# Minibinder variants against a DUF2380 domain-containing protein

The target is a DUF2380 domain-containing protein from Pseudomonadota.

Target sequence, possibly a single domain: MNIRPGFHSAVRAIFSALLGASALASVAAAETVEPLAVASFDFRDTSGEVANQMAEHEARLTAFMLTVREKLAENRKITLTSLACEHEQCTARKLGIAELSKQAKSAGASHLLIGEVHKMSTLVGWVKYALLDLNSNKPTCDRFLTYRGDTDEAWQRAARFVARDVERSCIP

Starting binder sequence: QKRKSREDLTPIDRLQAWMNSINKKQIARAKEAEARGEFGDDGVAMLPSLTEEDMDELFDDEQ

Structure prediction before any mutation:
Amino acid sequence: MNIRPGFHSAVRAIFSALLGASALASVAAAETVEPLAVASFDFRDTSGEVANQMAEHEARLTAFMLTVREKLAENRKITLTSLACEHEQCTARKLGIAELSKQAKSAGASHLLIGEVHKMSTLVGWVKYALLDLNSNKPTCDRFLTYRGDTDEAWQRAARFVARDVERSCIP
Amino acid sequence: QKRKSREDLTPIDRLQAWMNSINKKQIARAKEAEARGEFGDDGVAMLPSLTEEDMDELFDDEQ
Repeated sequence: MNIRPGFHSAVRAIFSALLGASALASVAAAETVEPLAVASFDFRDTSGEVANQMAEHEARLTAFMLTVREKLAENRKITLTSLACEHEQCTARKLGIAELSKQAKSAGASHLLIGEVHKMSTLVGWVKYALLDLNSNKPTCDRFLTYRGDTDEAWQRAARFVARDVERSCIP
Repeated sequence: QKRKSREDLTPIDRLQAWMNSINKKQIARAKEAEARGEFGDDGVAMLPSLTEEDMDELFDDEQ
């Protein structure tokens, strides 16, 4: 009856190997992540300003969208999904919300952010945006902002406000 | 017109109309906030969402 020491050592080695494999399996536990599709925002200018500002506004809109997407992506509870459409066509006005919603669902998104920047006058703009719940087809929020200044900094302030509001107040 | 009647609009149809709109009440509210200087620390002011009555006016104004 002298097999006990060798048997115990072998059992420990086997259990250690099994525990090693179990440790790898346990790494998958993580918090819930919301897959969010972000459409490009449209731009509209009804100011009546005669100066040609198209290149400036295109650059500001690109930077606006980059800021919105980057700030949302910093949130550990959000994963940005890609839409199948080409970026400049991925807007609520050009493609339509119904088609954007279909593509967002196909990409595995639970929510879709849509919006528009609108230059109302020489100095005043607004941003309309909404977060759509793709399961219910209803907005969790719809927003109307005004902002002052047709400048890089003013557009960036509006972008930061949008991202903050979406992550803190629109996403459930 | 090829659009559905107001009663047949889906939530997405209504959201699309809201996004497309240039509503006189929204413009007036934005101009009032500007005139009162109601811009927050970020130079941004949030206005109330449209009511159901405001939404109905969008469809009355469609061509």

All structures and binding effects described here are computed, and none has been checked by experiment.

## 1. F39S

Replacing the binder's F39 with serine is predicted to be neutral. This loop phenylalanine lies against target T146, Y147 and R148, whereas serine keeps no lasting contact. Binder D42 gains a contact with target R157, which may offset the loss. The starting design remains the running best.

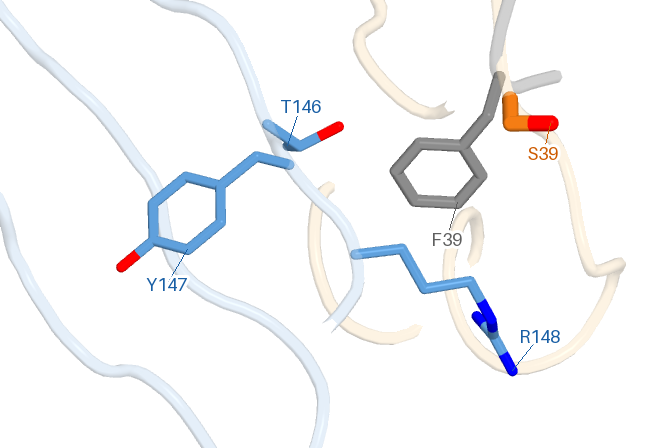
F39S, with the old side chain in gray, the new one in orange, and target T146, Y147 and R148 in blue. Each close-up shows one of several predicted models, with close polar atoms joined by dashes; the discussion ignores those that don't recur across predictions.

## 2. I22T and M46R

With I22T and M46R, computed binding stays about level, and neither is kept. Binder loop residue I22 touches target R44 and H118, while the smaller threonine only grazes R44. On the binder's strand, M46 rests against target R143, L145 and F161. Arginine trades the L145 and F161 contacts for a salt bridge to target D165, but also sits near the positive R143, so gains and costs may cancel.

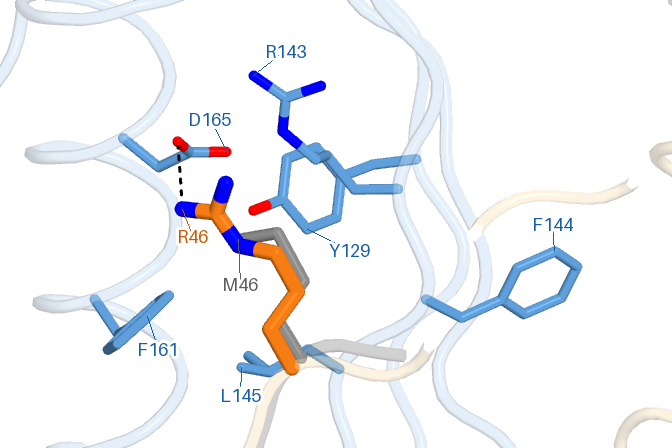
M46R with target R143, L145, F161 and D165.

## 3. S21V and E34P

S21V with E34P is predicted to be neutral, leaving the running best unchanged. Valine at binder loop position 21 loses serine's side-chain hydrogen bond to target K128 but retains the backbone one. In the binder's second helix, proline gives up E34's contact with target V124 and only brushes R148. New contacts elsewhere, including binder A30 with target F144, may compensate.

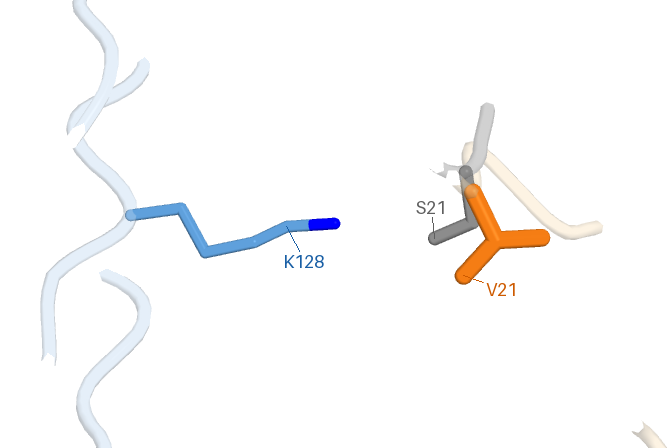
S21V beside target K128.

## 4. F39Y and M46R

Combining F39Y and M46R leaves the modelled interaction much the same, and the pair is set aside. Tyrosine covers target T146, Y147 and R148 as phenylalanine does. Arginine again bridges to target D165, with the same possible costs of a nearby R143 and lost hydrophobic contacts.

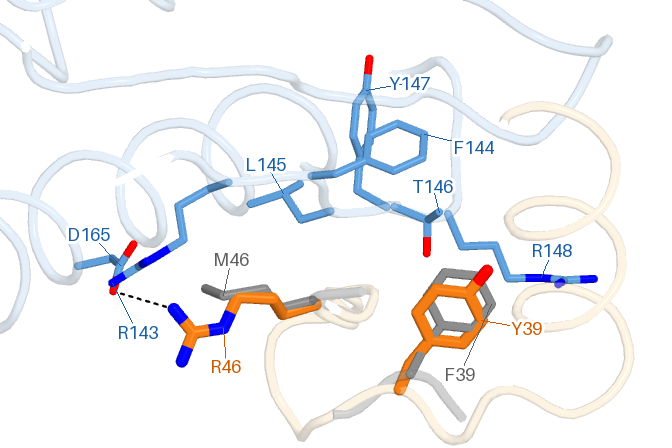
M46R and F39Y with target R143, T146, Y147, R148 and D165.

## 5. Q16V and S21W

Computed binding goes down with Q16V and S21W, so both are dropped. In the binder's first helix, Q16 hydrogen-bonds to the backbone of target A92 and I97. Valine still touches I97 but cannot make those bonds. Tryptophan loses the side-chain bond to target K128, and binder N20 loses its backbone bond to target R44. Since variant 3 tolerates losing the serine hydroxyl, the missing glutamine bonds or tryptophan's bulk are likelier causes.

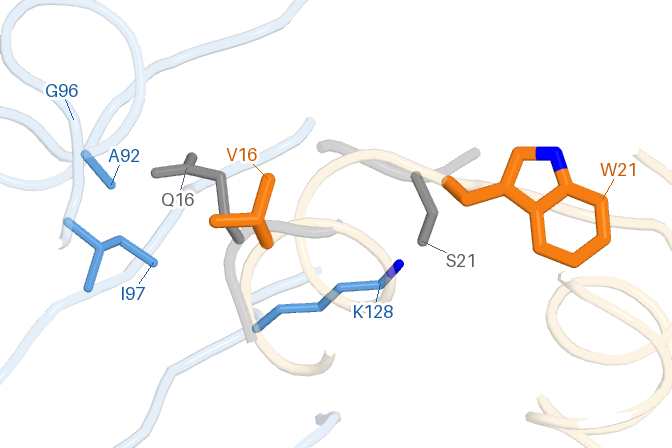
Q16V and S21W with target A92, I97 and K128.

## 6. I22W and M46Y

I22W and M46Y together are predicted to be neutral and are not carried forward. Tryptophan keeps contact with target H118 but leaves R44, which also loses its bond to binder N20. Tyrosine stays against target R143 and F161, exchanging the L145 contact for a hydrogen bond to D165. These changes appear to balance.

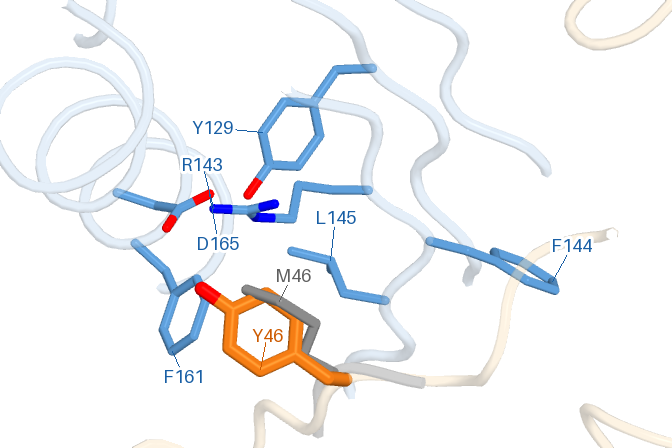
M46Y with target R143, L145, F161 and D165.

## 7. E34Y and F39Y

The modelled interaction gets stronger with E34Y and F39Y, and this variant becomes the running best. Where binder E34 touches only target V124, tyrosine also reaches L123 and R148, plausibly because its broad ring suits the nonpolar parts of those side chains. Position 39 keeps its partners, and binder V44 gains target Y147 and A158. F39Y is also part of the neutral variant 4, which points toward Y34, though neither replacement is tested alone.

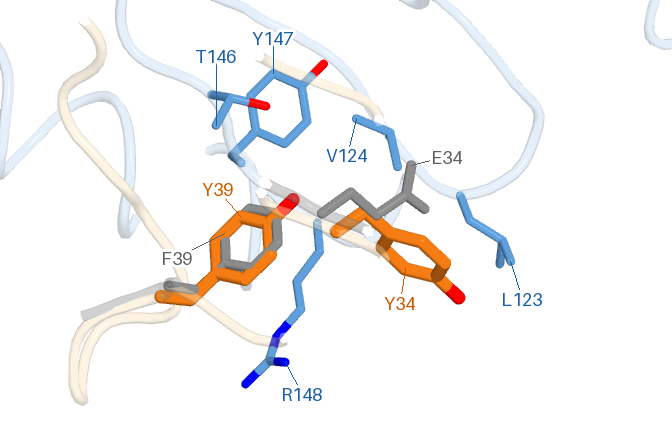
F39Y and E34Y with target L123, V124, T146, Y147 and R148.

## 8. Q26E

Q26E is computed to be favorable and joins the running best. In the binder's second helix, Q26 hydrogen-bonds to target K128 and touches F144. Glutamate turns that bond into a salt bridge, keeps F144 and adds W126. The two side chains are similar in size, so pairing a negative charge with the lysine is the likely benefit.

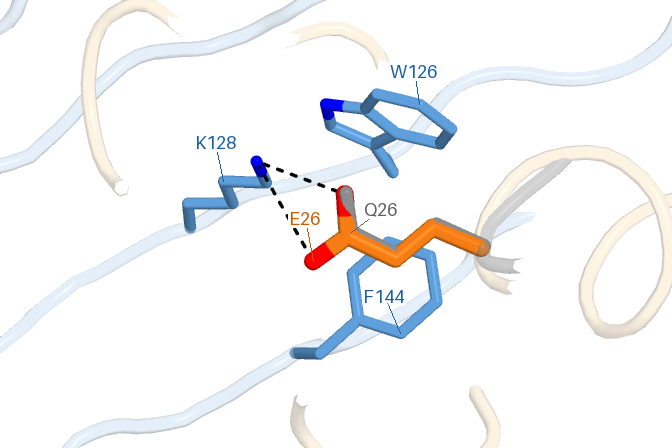
Q26E with target W126, K128 and F144.

## 9. N23S and A30V

With N23S and A30V, computed binding goes up, and both are kept. Binder loop position 23 has no lasting target contact before or after. In the second helix, A30 reaches only target M120, while valine also meets V124, W126, F144 and T146. Better filling of this largely hydrophobic patch is a plausible explanation, although S23 may contribute indirectly.

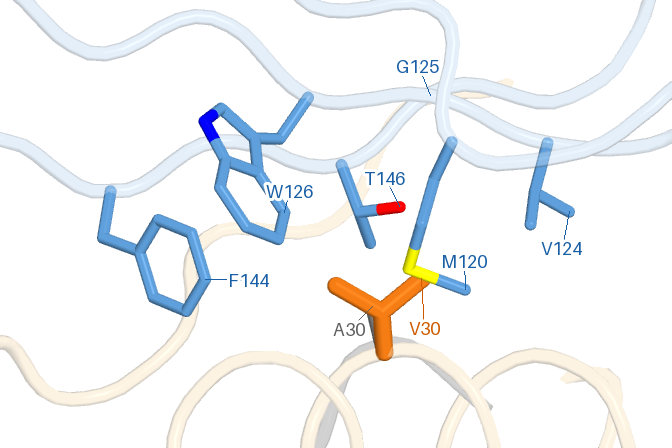
A30V with target M120, V124, W126, F144 and T146.

## 10. M46E and S49V

M46E with S49V makes little difference to computed binding, so the running best stands. Glutamate loses methionine's contact with target R143 and lies along L145 and F161, close to the like-charged D165. At binder loop position 49, valine settles against target D142, R143 and F144, which serine only skims. From this pair alone, one replacement could be masking the other.

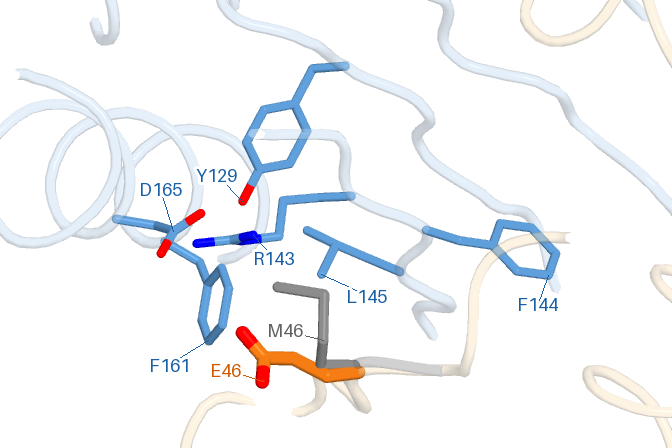
M46E with target R143, L145, F161 and D165.

## 11. S49V

S49V alone is predicted to be neutral and is not kept. Valine again makes closer contact with target D142, R143 and F144, while binder L15 loses target P139. Comparison with variant 10 suggests that M46E has little net effect either.

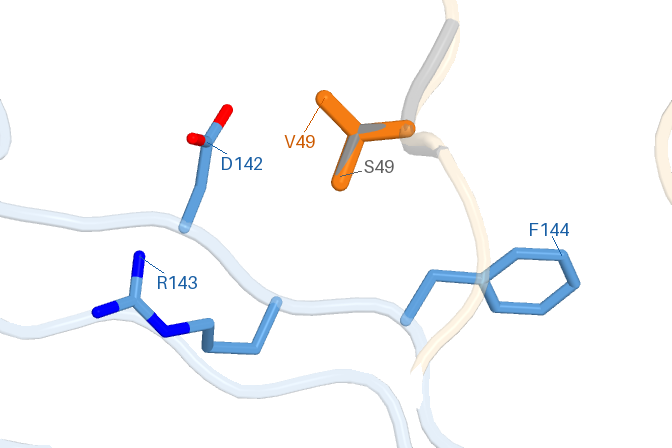
S49V with target D142, R143 and F144.

## 12. G37A and L47I

The loop replacements G37A and L47I are computed to be unfavorable together and are discarded. Binder position 37 has no lasting target contact in either form. Isoleucine preserves leucine's backbone hydrogen bond to target F144 and its contacts with F144 and T146. Elsewhere, binder V44 loses target Y147 and binder L15 exchanges target P139 for A130, but the neutral variant 10 shows the same losses. The contacts do not explain this result.

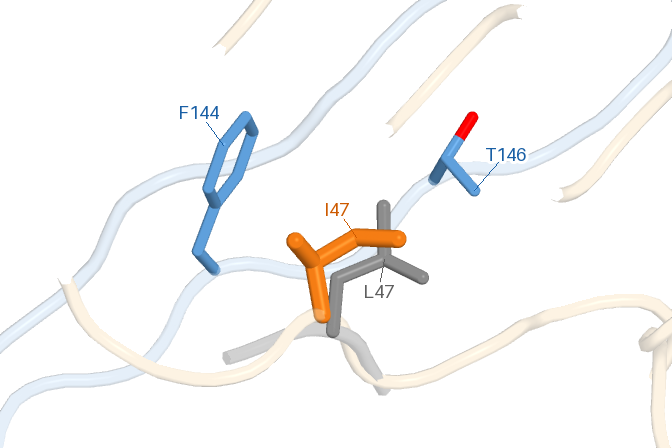
L47I with target F144 and T146.

## 13. F59Y and D61E

F59Y with D61E is predicted to be beneficial, and both enter the running best. These positions lie in the binder's third helix and hold no lasting contact with the target before or after, so the contacts offer no explanation.

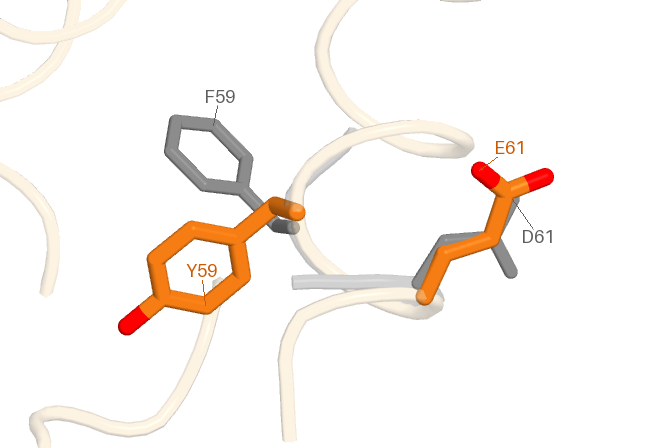
F59Y and D61E, with no target residue near enough to draw.

## 14. I12A and V30L

The modelled interaction gets much weaker with I12A and V30L, and neither is retained. In the binder's first helix, I12 sits against target I97, A98, L132 and N137, whereas alanine scarcely reaches I97. Leucine keeps most of valine's partners but loses target F144, and binder I27 loses target W126. Lost hydrophobic contact at position 12, a poorer fit at position 30, or both could account for the drop.

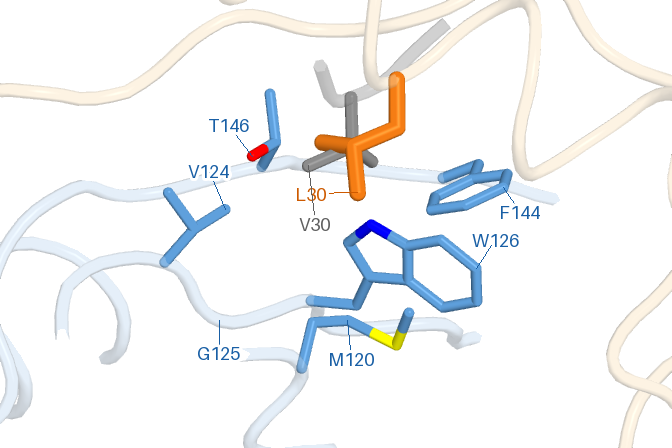
V30L with target M120, V124, W126, F144 and T146.

## 15. P48T and S49D

P48T and S49D are predicted to be deleterious as a pair, so the running best is unchanged. Binder P48 lightly touches target F144, and S49 skims target D142, R143 and F144. Neither new residue holds a contact. Removing proline may loosen the loop, and aspartate may be repelled by target D142, but these possibilities are not separated.

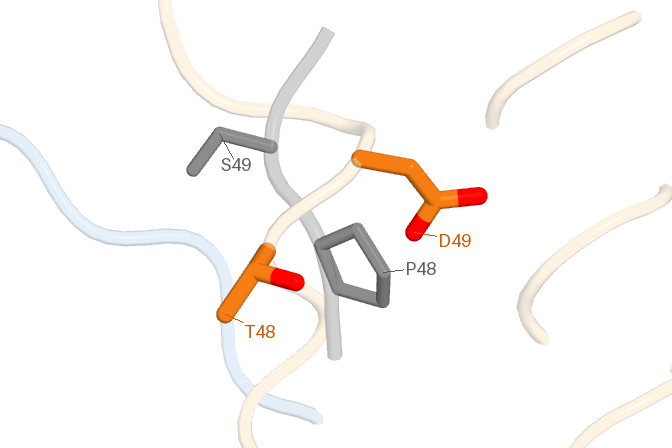
S49D and P48T, with the old binder overlaid on the new pose and no target residue near enough to draw.

## 16. E26Q and M46R

With E26Q and M46R, computed binding goes down, and the variant is dropped. Glutamine returns the salt bridge with target K128 to a hydrogen bond, undoing variant 8, which probably contributes. Arginine may add a cost, since it sits near target R143 without the bridge to D165 seen earlier.

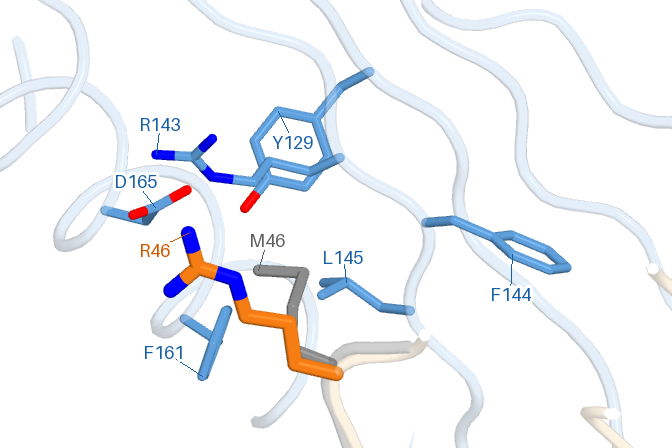
M46R with target R143, L145, F161 and D165.

## 17. M19Y and A45T

M19Y with A45T is computed to be strongly unfavorable and is not kept. In the binder's first helix, M19 lies against target I114, G115 and K128. Tyrosine loses K128, adds target A92, R93 and E116, and hydrogen-bonds to the target's D42 and G115 backbone. On the binder's strand, threonine retains the backbone bond to target T146. Binder E26 loses target W126, and binder I27 and V30 lose target M120. Added bulk at either site may unsettle the second helix enough to outweigh the new bonds.

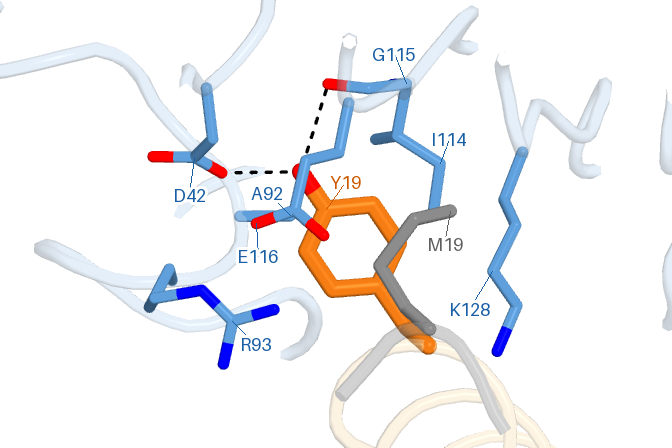
M19Y with target D42, A92, R93, I114, G115, E116 and K128.

## Overall design and target preferences

The best design is variant 13, which carries N23S, Q26E, A30V, E34Y, F39Y, F59Y and D61E. Its modelled interaction is much stronger than the starting design's, and its interface is predicted with confidence.

Final binder sequence: QKRKSREDLTPIDRLQAWMNSISKKEIARVKEAYARGEYGDDGVAMLPSLTEEDMDELYDEEQ

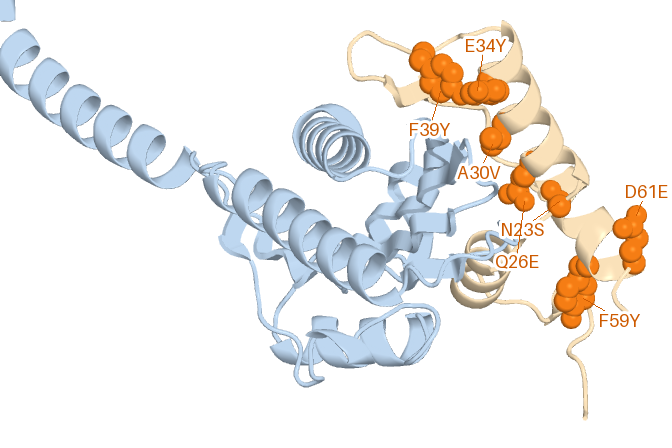
The final complex, with the target in pale blue, the binder in pale orange, and side chains that differ from the start as orange spheres.

In the binder's second helix, the predictions most clearly favor glutamate at 26, opposite target K128. With evidence only from paired replacements, they also favor a compact valine at 30 against the target's patch around W126, and tyrosine at 34 over target L123 and V124.

In the first helix, the favored design keeps hydrophobic I12 near target I97, flexible M19 against target I114, and polar Q16 bonded to the target backbone. Binder A45 and L47 pair through their backbones with target T146 and F144. Binder positions 39 and 46 appear more tolerant of varied side chains.

The predictions disfavor the pairs I12A/V30L and M19Y/A45T most strongly, followed by Q16V/S21W, G37A/L47I, P48T/S49D and E26Q/M46R. Extra contacts alone do not ensure better computed binding, particularly when they displace existing ones.